# Reading a nanobody interface on lipoate–protein ligase

The surface we are looking at combines an acidic helical face, bearing an exposed tryptophan, with neighbouring strands and loops. It belongs to a lipoate–protein ligase from the TACK group, possibly just one domain of it, and our binder is a nanobody.

Here is the target: MKVIRSKAGKTLEIRLELDGNLIKEVEISGDFMVFPSDAIEELERKLKGRALGEHEGVVREVLRKAELVGITEDDIIDAIWDVAGS

And here is the starting nanobody: QVQLQESGGGLEQPGGSLRLSCATSGVDLDKFMVGWYRQAPGKQRELVATFVNVRITAYADFVEGRFTISRDNAKNTVYLQMNGLRPEDTAVYYCHAKTNGYSIGGAEHYWGQGTQVTVSS

Co-folded model of the target and the binder:
Amino acid sequence: MKVIRSKAGKTLEIRLELDGNLIKEVEISGDFMVFPSDAIEELERKLKGRALGEHEGVVREVLRKAELVGITEDDIIDAIWDVAGS
Amino acid sequence: QVQLQESGGGLEQPGGSLRLSCATSGVDLDKFMVGWYRQAPGKQRELVATFVNVRITAYADFVEGRFTISRDNAKNTVYLQMNGLRPEDTAVYYCHAKTNGYSIGGAEHYWGQGTQVTVSS
Repeated sequence: MKVIRSKAGKTLEIRLELDGNLIKEVEISGDFMVFPSDAIEELERKLKGRALGEHEGVVREVLRKAELVGITEDDIIDAIWDVAGS
Repeated sequence: QVQLQESGGGLEQPGGSLRLSCATSGVDLDKFMVGWYRQAPGKQRELVATFVNVRITAYADFVEGRFTISRDNAKNTVYLQMNGLRPEDTAVYYCHAKTNGYSIGGAEHYWGQGTQVTVSS
């Protein structure tokens, strides 16, 4: 699990469990806002079972129609890389 | 100061092979994510293969076992061995390095100039 804090004081928490190269579980949370409110849950669901690296495309696909406040898609993508490499 | 210099691109026939090299400076290969992305005309840049760290590598699905990432820490160099080349592998290949981010937006990304790989159809 990794906590990342934005310059504006927003947080992003990633809990990541890998089975080899596959994402077994991922939890994405923090005090950022997302619209529609279930977009992060949809993202978490679609990331399960994907190979690490595929998360880049999945994040962009799922969040294309969402609005994030306080963080960006790149922040989520980078945080998943950071947690996987820790 | 981080520098990434790619080499080894060129023209090949289908089924051929190329080995790309990325000479790095200012990069800690044991700590940085270091690897390869590619971009074909009109397409978004996409991951090919990367060392996430010393223990974990990631490959894009389209690689299908044809490419192998490797490194030589003594030479500060990362390689991409490309076998079984196909016309759809035609793209500019970029060496990429990423630091570990400690704050949102804190990761730094570095890109080389790119090396062209062309596989004749």

Both chains are numbered sequentially, with no antibody numbering scheme. Every structure and binding effect you will see comes from computation rather than experiment.

At the start, the binder's Met33, Leu47, Thr50, Val52 and Ala58 gather around target Trp81. Its third binding loop, CDR3, meets target Asp75, Asp78 and Asp82, and rests Ile104 against the strands. Each round mutates the binder and compares it with the baseline, the best design so far.

## 1. G101T/H109L

Put simply, G101T/H109L makes this binder stick much less tightly in the prediction. Both sites are in CDR3. The Gly101 backbone hydrogen-bonds to target Lys2 and Asp82, whereas threonine only grazes Asp82. Leucine cannot replace the hydrogen bond from His109 to target Asp78. Either loss could matter, and we keep the starting design.

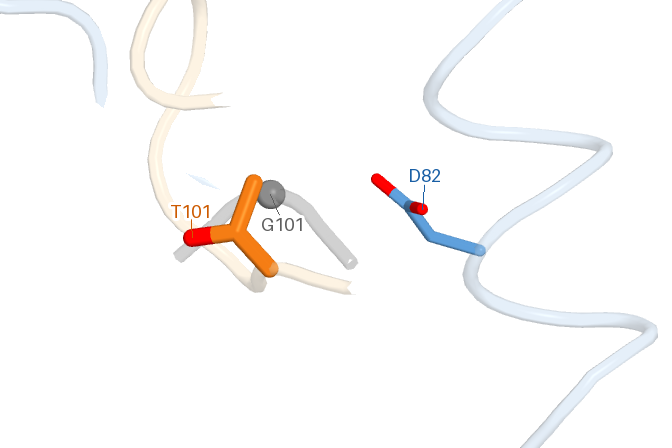
G101T beside target Asp82, with the old side chain gray, the new one orange and target residues blue. Only one of the repeated predictions is pictured each time, with dashes for its possible hydrogen bonds; the description keeps to bonds found in a majority of the models.

## 2. G101R

G101R appears to impair predicted binding. Arginine might seem a natural partner for target Asp82, but it hardly reaches it, and glycine's backbone bonds disappear. With this mutation on its own, we can infer that the loop needs glycine's small size or flexibility here.

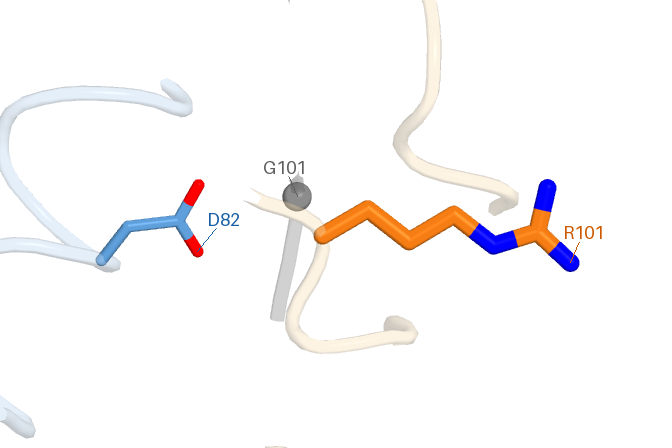
G101R beside target Asp82.

## 3. I56R/K98R

As for I56R/K98R, the binder ends up binding better in the model. In CDR2, Ile56 scarcely meets the target, while arginine hydrogen-bonds to target Asn21 and the Gly20 backbone. In CDR3, Lys98 forms a salt bridge with target Asp82; arginine's broader charged tip bridges Asp78 too, despite the like charge of target Arg5 nearby. Both may help, and both enter the baseline.

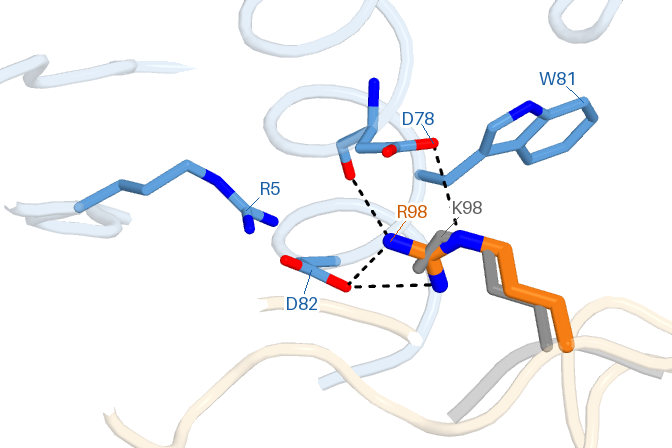
K98R among target Arg5, Asp78, Trp81 and Asp82.

## 4. R98S/G101F

Put simply, R98S/G101F is predicted to loosen the grip greatly. Serine is too short to keep Arg98's salt bridges with target Asp78 and Asp82, and Phe101 gives up glycine's backbone bond to Asp82. Both plausibly weaken CDR3's hold on the helix.

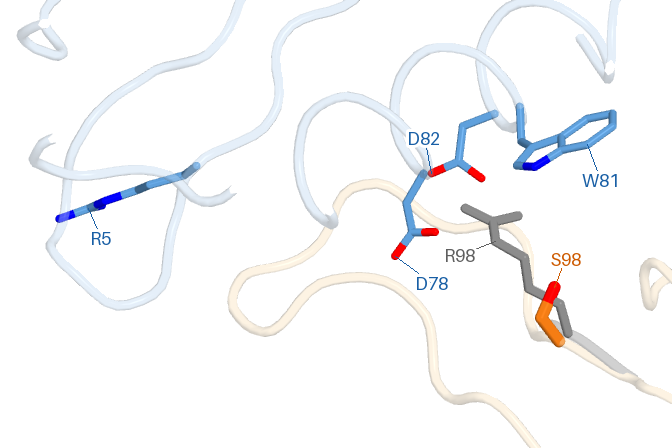
R98S with target Arg5, Asp78, Trp81 and Asp82.

## 5. R98H/Y102L/H109N

R98H/Y102L/H109N appears to impair modelled binding severely. His98 still touches target Asp78 and hydrogen-bonds to Asp82, but the salt bridges are gone, and Asn109 loses histidine's bond to Asp78. Leu102 gains packing against target Lys2 and Ile4, which evidently does not compensate.

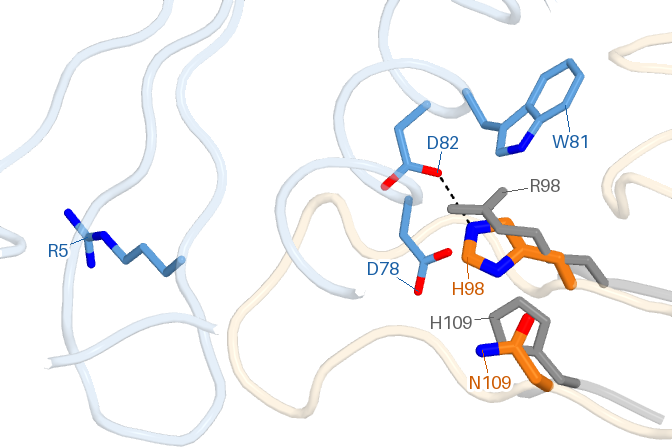
R98H and H109N near target Arg5, Asp78, Trp81 and Asp82.

## 6. A58M/R98M/G106S

With A58M/R98M/G106S, the binder ends up with far worse predicted binding. No reliable bound arrangement emerges, so we have no new contacts to read. Methionine might crowd target Trp81 where Ala58 sits, Met98 cannot form salt bridges, and serine might constrain CDR3 at Gly106. We cannot separate these possibilities.

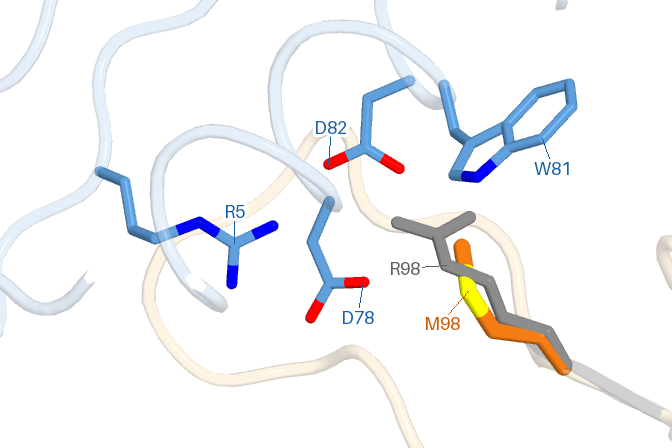
R98M laid onto the earlier design's pose, near target Arg5, Asp78, Trp81 and Asp82.

## 7. A107N

Put simply, A107N makes the modelled binder stick more tightly. Ala107, in CDR3, only brushes target Arg5 and Asp78. Asparagine packs against Asp78 and hydrogen-bonds to Asp82, while the binder's Gly101 gains a backbone bond to target Arg5. A small polar amide seems well suited to this charged patch, and A107N joins the baseline.

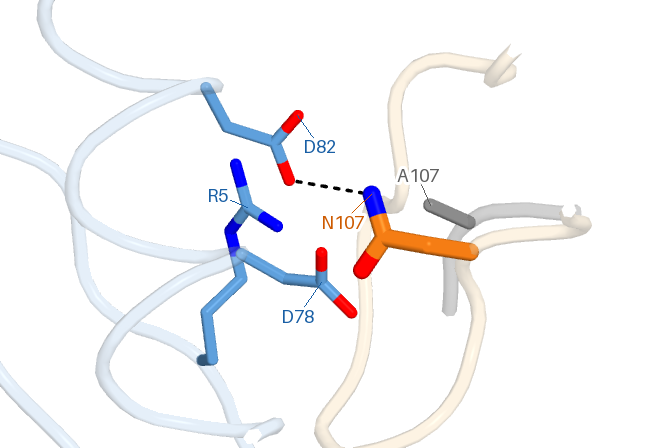
A107N among target Arg5, Asp78 and Asp82.

## 8. R56S

R56S appears to weaken binding in the calculation. The binder's Arg56 hydrogen-bonds to the target loop at Gly20 and Asn21, but serine makes no lasting contact, and neighbouring Thr57 loses its backbone bond to Asn21. Reach seems to matter at this edge, so arginine stays.

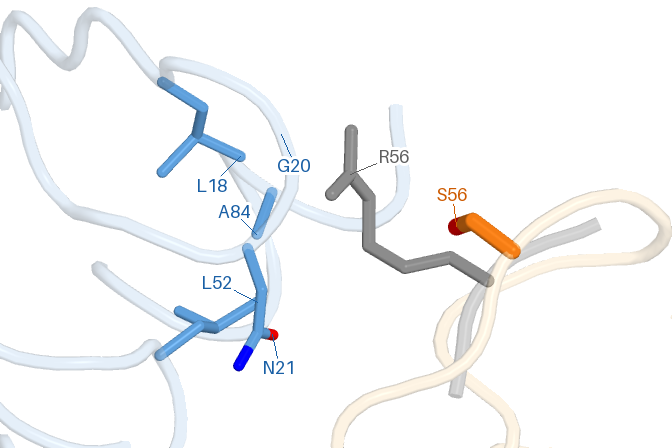
R56S with target Leu18, Gly20, Asn21, Leu52 and Ala84.

## 9. N53Y/N100Y/S103E

As for N53Y/N100Y/S103E, we expect the binder to end up binding better. In CDR2, Tyr53 trades asparagine's bond to the target Gly85 backbone for one to Asp82, and packs against both residues. In CDR3, two marginal positions engage: Tyr100 lies against target Asp82, and Glu103 against target Lys7.

Meanwhile, the binder's Arg55 picks up target Gly85 and Ser86, and its Arg56 leaves Gly20 and Asn21 for Leu52. Broader coverage probably explains the gain, though no single mutation can claim it. All three are carried forward.

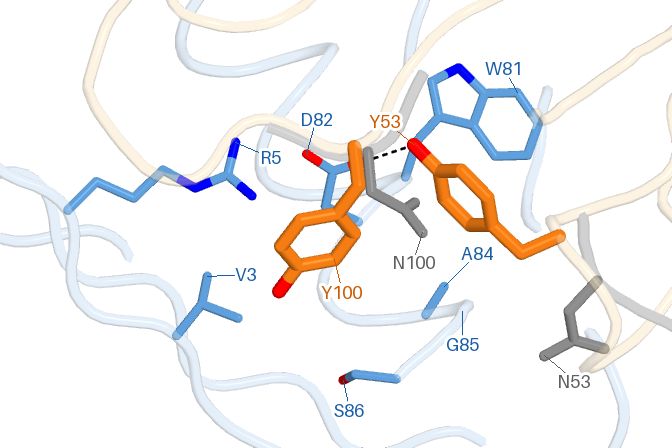
N53Y and N100Y near target residues including Trp81, Asp82, Gly85 and Ser86.

## 10. M33I/R56F/Y100F

Put simply, M33I/R56F/Y100F makes predicted binding much weaker, and the complex can no longer be placed with confidence. In the baseline, Met33 of CDR1 touches target Trp81, Arg56 lies along target Leu18 and Leu52 and bonds to the Ala84 backbone, and Tyr100 covers target Asp82. Added branching at 33 or lost polar groups at 56 and 100 could be responsible.

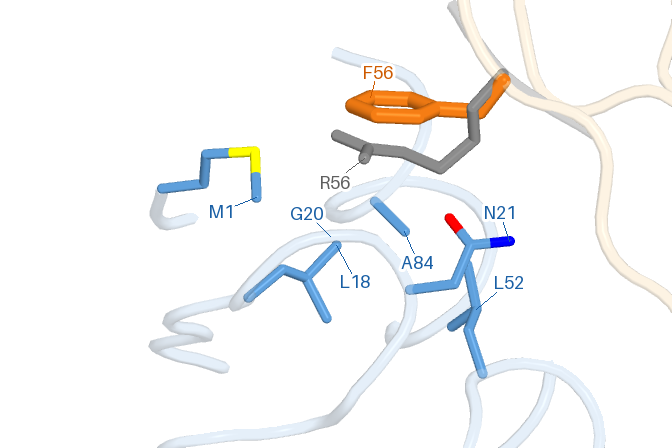
R56F laid onto the earlier design's pose, near target Leu18, Asn21, Leu52 and Ala84.

## 11. M33T/R98N

M33T/R98N appears to impair computed binding drastically, again leaving no trustworthy pose. In the current baseline, Arg98 forms salt bridges with target Glu56 and Asp78 and, like Met33, packs against target Trp81. Shortening both side chains may leave that ring poorly covered.

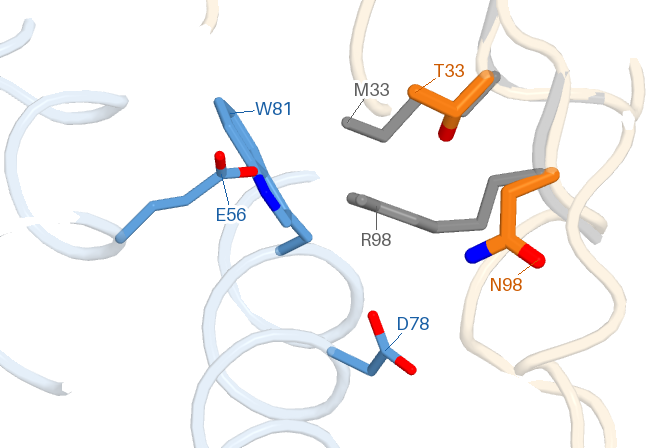
R98N and M33T laid onto the earlier design's pose, near target Glu56, Asp78 and Trp81.

## 12. G105S

With G105S, the binder ends up binding far worse in the model. The Gly105 backbone hydrogen-bonds to target Asp75, whereas serine has no stable contact. Further along CDR3, Gly101 loses target Arg5 and Arg98 loses target Trp81. Such widespread effects from so small an addition suggest that the loop's shape depends on this glycine.

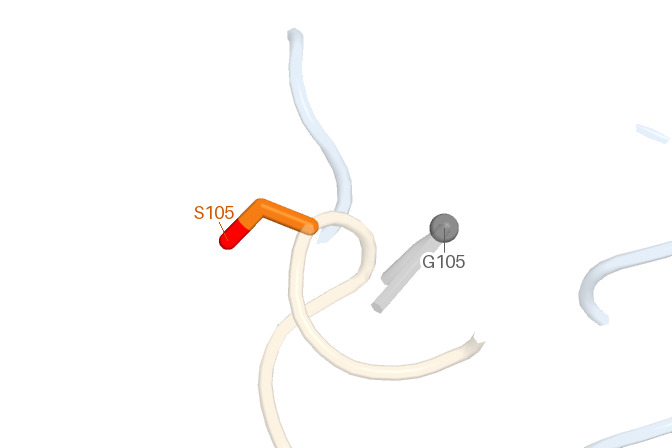
G105S with the old binder laid onto the new pose and no target residue close enough to draw.

## 13. V52Y/R98K

Put simply, V52Y/R98K should make this binder stick less tightly, according to the model. Tyr52 keeps valine's contacts with target Trp81 and Ala84 and adds Leu52, but neighbouring Tyr53 loses target Asp82. Lys98 pairs with Asp82 in place of target Glu56 and Asp78, and leaves Trp81. The bulkier ring may displace CDR2, though the lysine could equally be the cause.

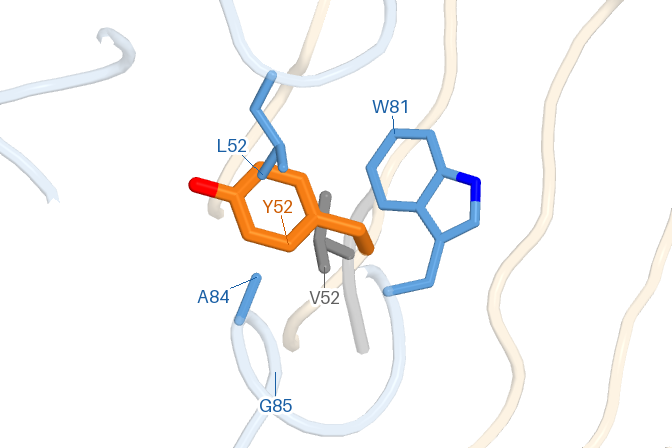
V52Y with target Leu52, Trp81, Ala84 and Gly85.

## 14. Y53G/Y100S

Y53G/Y100S appears to reduce predicted binding. Both tyrosines lie against target Asp82, with Tyr53 also hydrogen-bonding to it, and their small replacements hardly touch the target. The binder's Arg55 also lets go of target Gly85 and Ser86. This supports a role for the tyrosines together, without telling us which matters more.

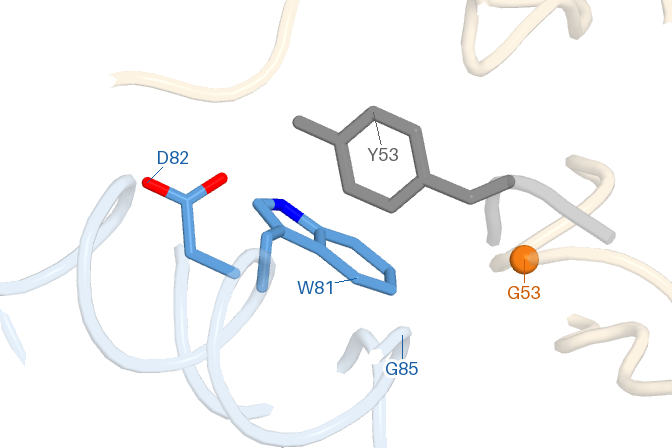
Y53G with target Trp81, Asp82 and Gly85.

## 15. T50L/R56L/G101K

As for T50L/R56L/G101K, predicted binding ends up far worse. Leu50, in CDR2, touches target Trp81 as threonine does. Leu56 keeps target Leu52 but loses Leu18 and the bond to Ala84, while Lys101 loses glycine's backbone bonds to target Arg5 and Asp82. The whole binder shifts. Round 2 makes position 101 a suspect, although the others may contribute.

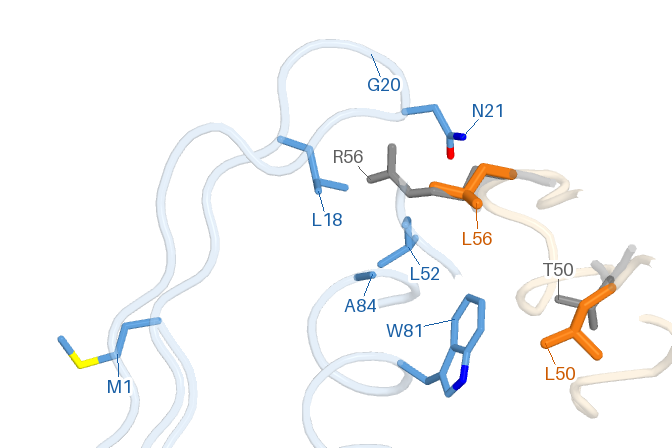
R56L and T50L near target residues including Leu18, Leu52, Trp81 and Ala84.

## 16. T50I/R98M

Put simply, T50I/R98M leaves the modelled binder sticking about as tightly as before. Ile50 preserves the contact with target Trp81. Met98 gives up arginine's salt bridges, yet still packs against target Asp78 and Trp81. So length and packing may count for much at 98, unless isoleucine is offsetting a loss. It also cautions us against blaming R98M alone for round 6. The baseline is unchanged.

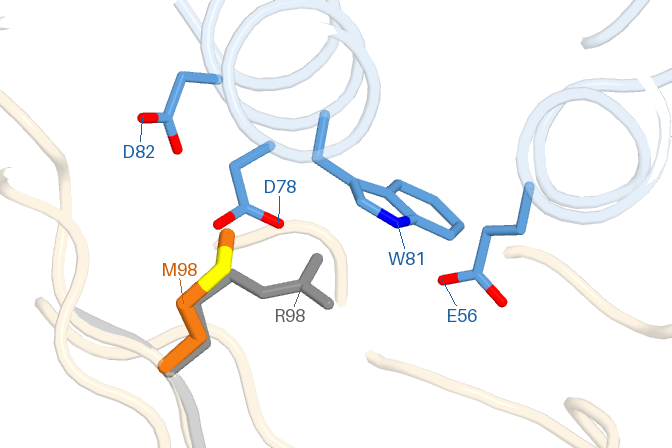
R98M with target Glu56, Asp78, Trp81 and Asp82.

## 17. R56S/Y100H

R56S/Y100H appears to impair binding in the prediction. His100 still rests against target Asp82, as tyrosine does, but Ser56 loses arginine's contacts with target Leu18, Leu52 and Ala84. Since R56S alone is unfavorable in round 8, the serine is the likelier cause.

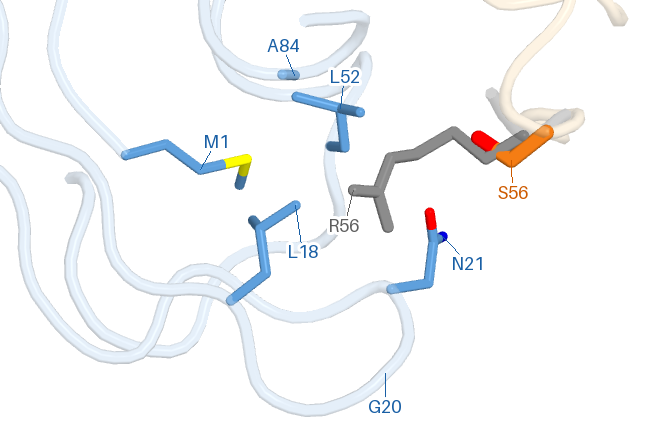
R56S with target residues including Leu18, Asn21, Leu52 and Ala84.

## What this target wants

The best design is the one from round 9, carrying N53Y/I56R/K98R/N100Y/S103E/A107N. It is predicted to bind far better than the start, with a confidently modelled interface.

Here is its sequence: QVQLQESGGGLEQPGGSLRLSCATSGVDLDKFMVGWYRQAPGKQRELVATFVYVRRTAYADFVEGRFTISRDNAKNTVYLQMNGLRPEDTAVYYCHARTYGYEIGGNEHYWGQGTQVTVSS

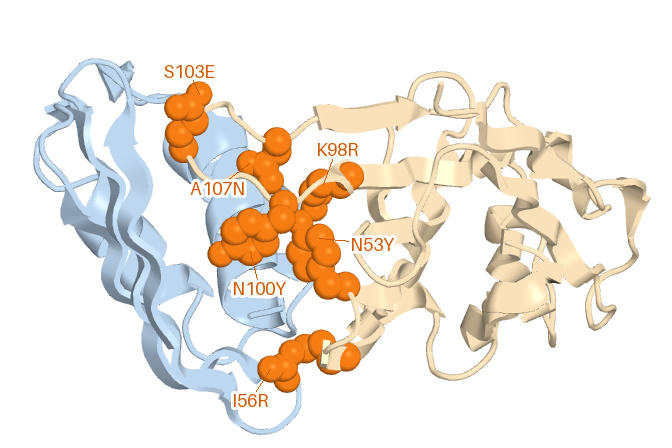
The final complex, with the target pale blue, the binder pale orange and side chains that differ from the start as orange spheres.

The predictions favor keeping target Trp81 surrounded, here by the binder's Met33, Leu47, Thr50, Val52, Ala58 and Arg98. Position 98 seems to need a long side chain: arginine combines packing with salt bridges, and methionine is tolerated alongside Ile50. Every design with serine, histidine or asparagine there fares much worse, though always with other mutations present.

Around target Asp78 and Asp82, the models favor hydrogen-bond donors and aromatic cover. Asn107 has the clearest support, while Tyr53 and Tyr100 are supported together, and His109 keeps its bond to Asp78. At binder position 56, they favor arginine, long enough to pack along the edge and able to bond to target backbone.

Finally, they favor preserving the CDR3 shape that sets Ile104 against the target's strands. That means keeping Gly101 and Gly105, whose backbones bond to the target. The things to avoid are adding side chains at those glycines, shortening 56 or 98, and stripping the cover from target Trp81 and Asp82.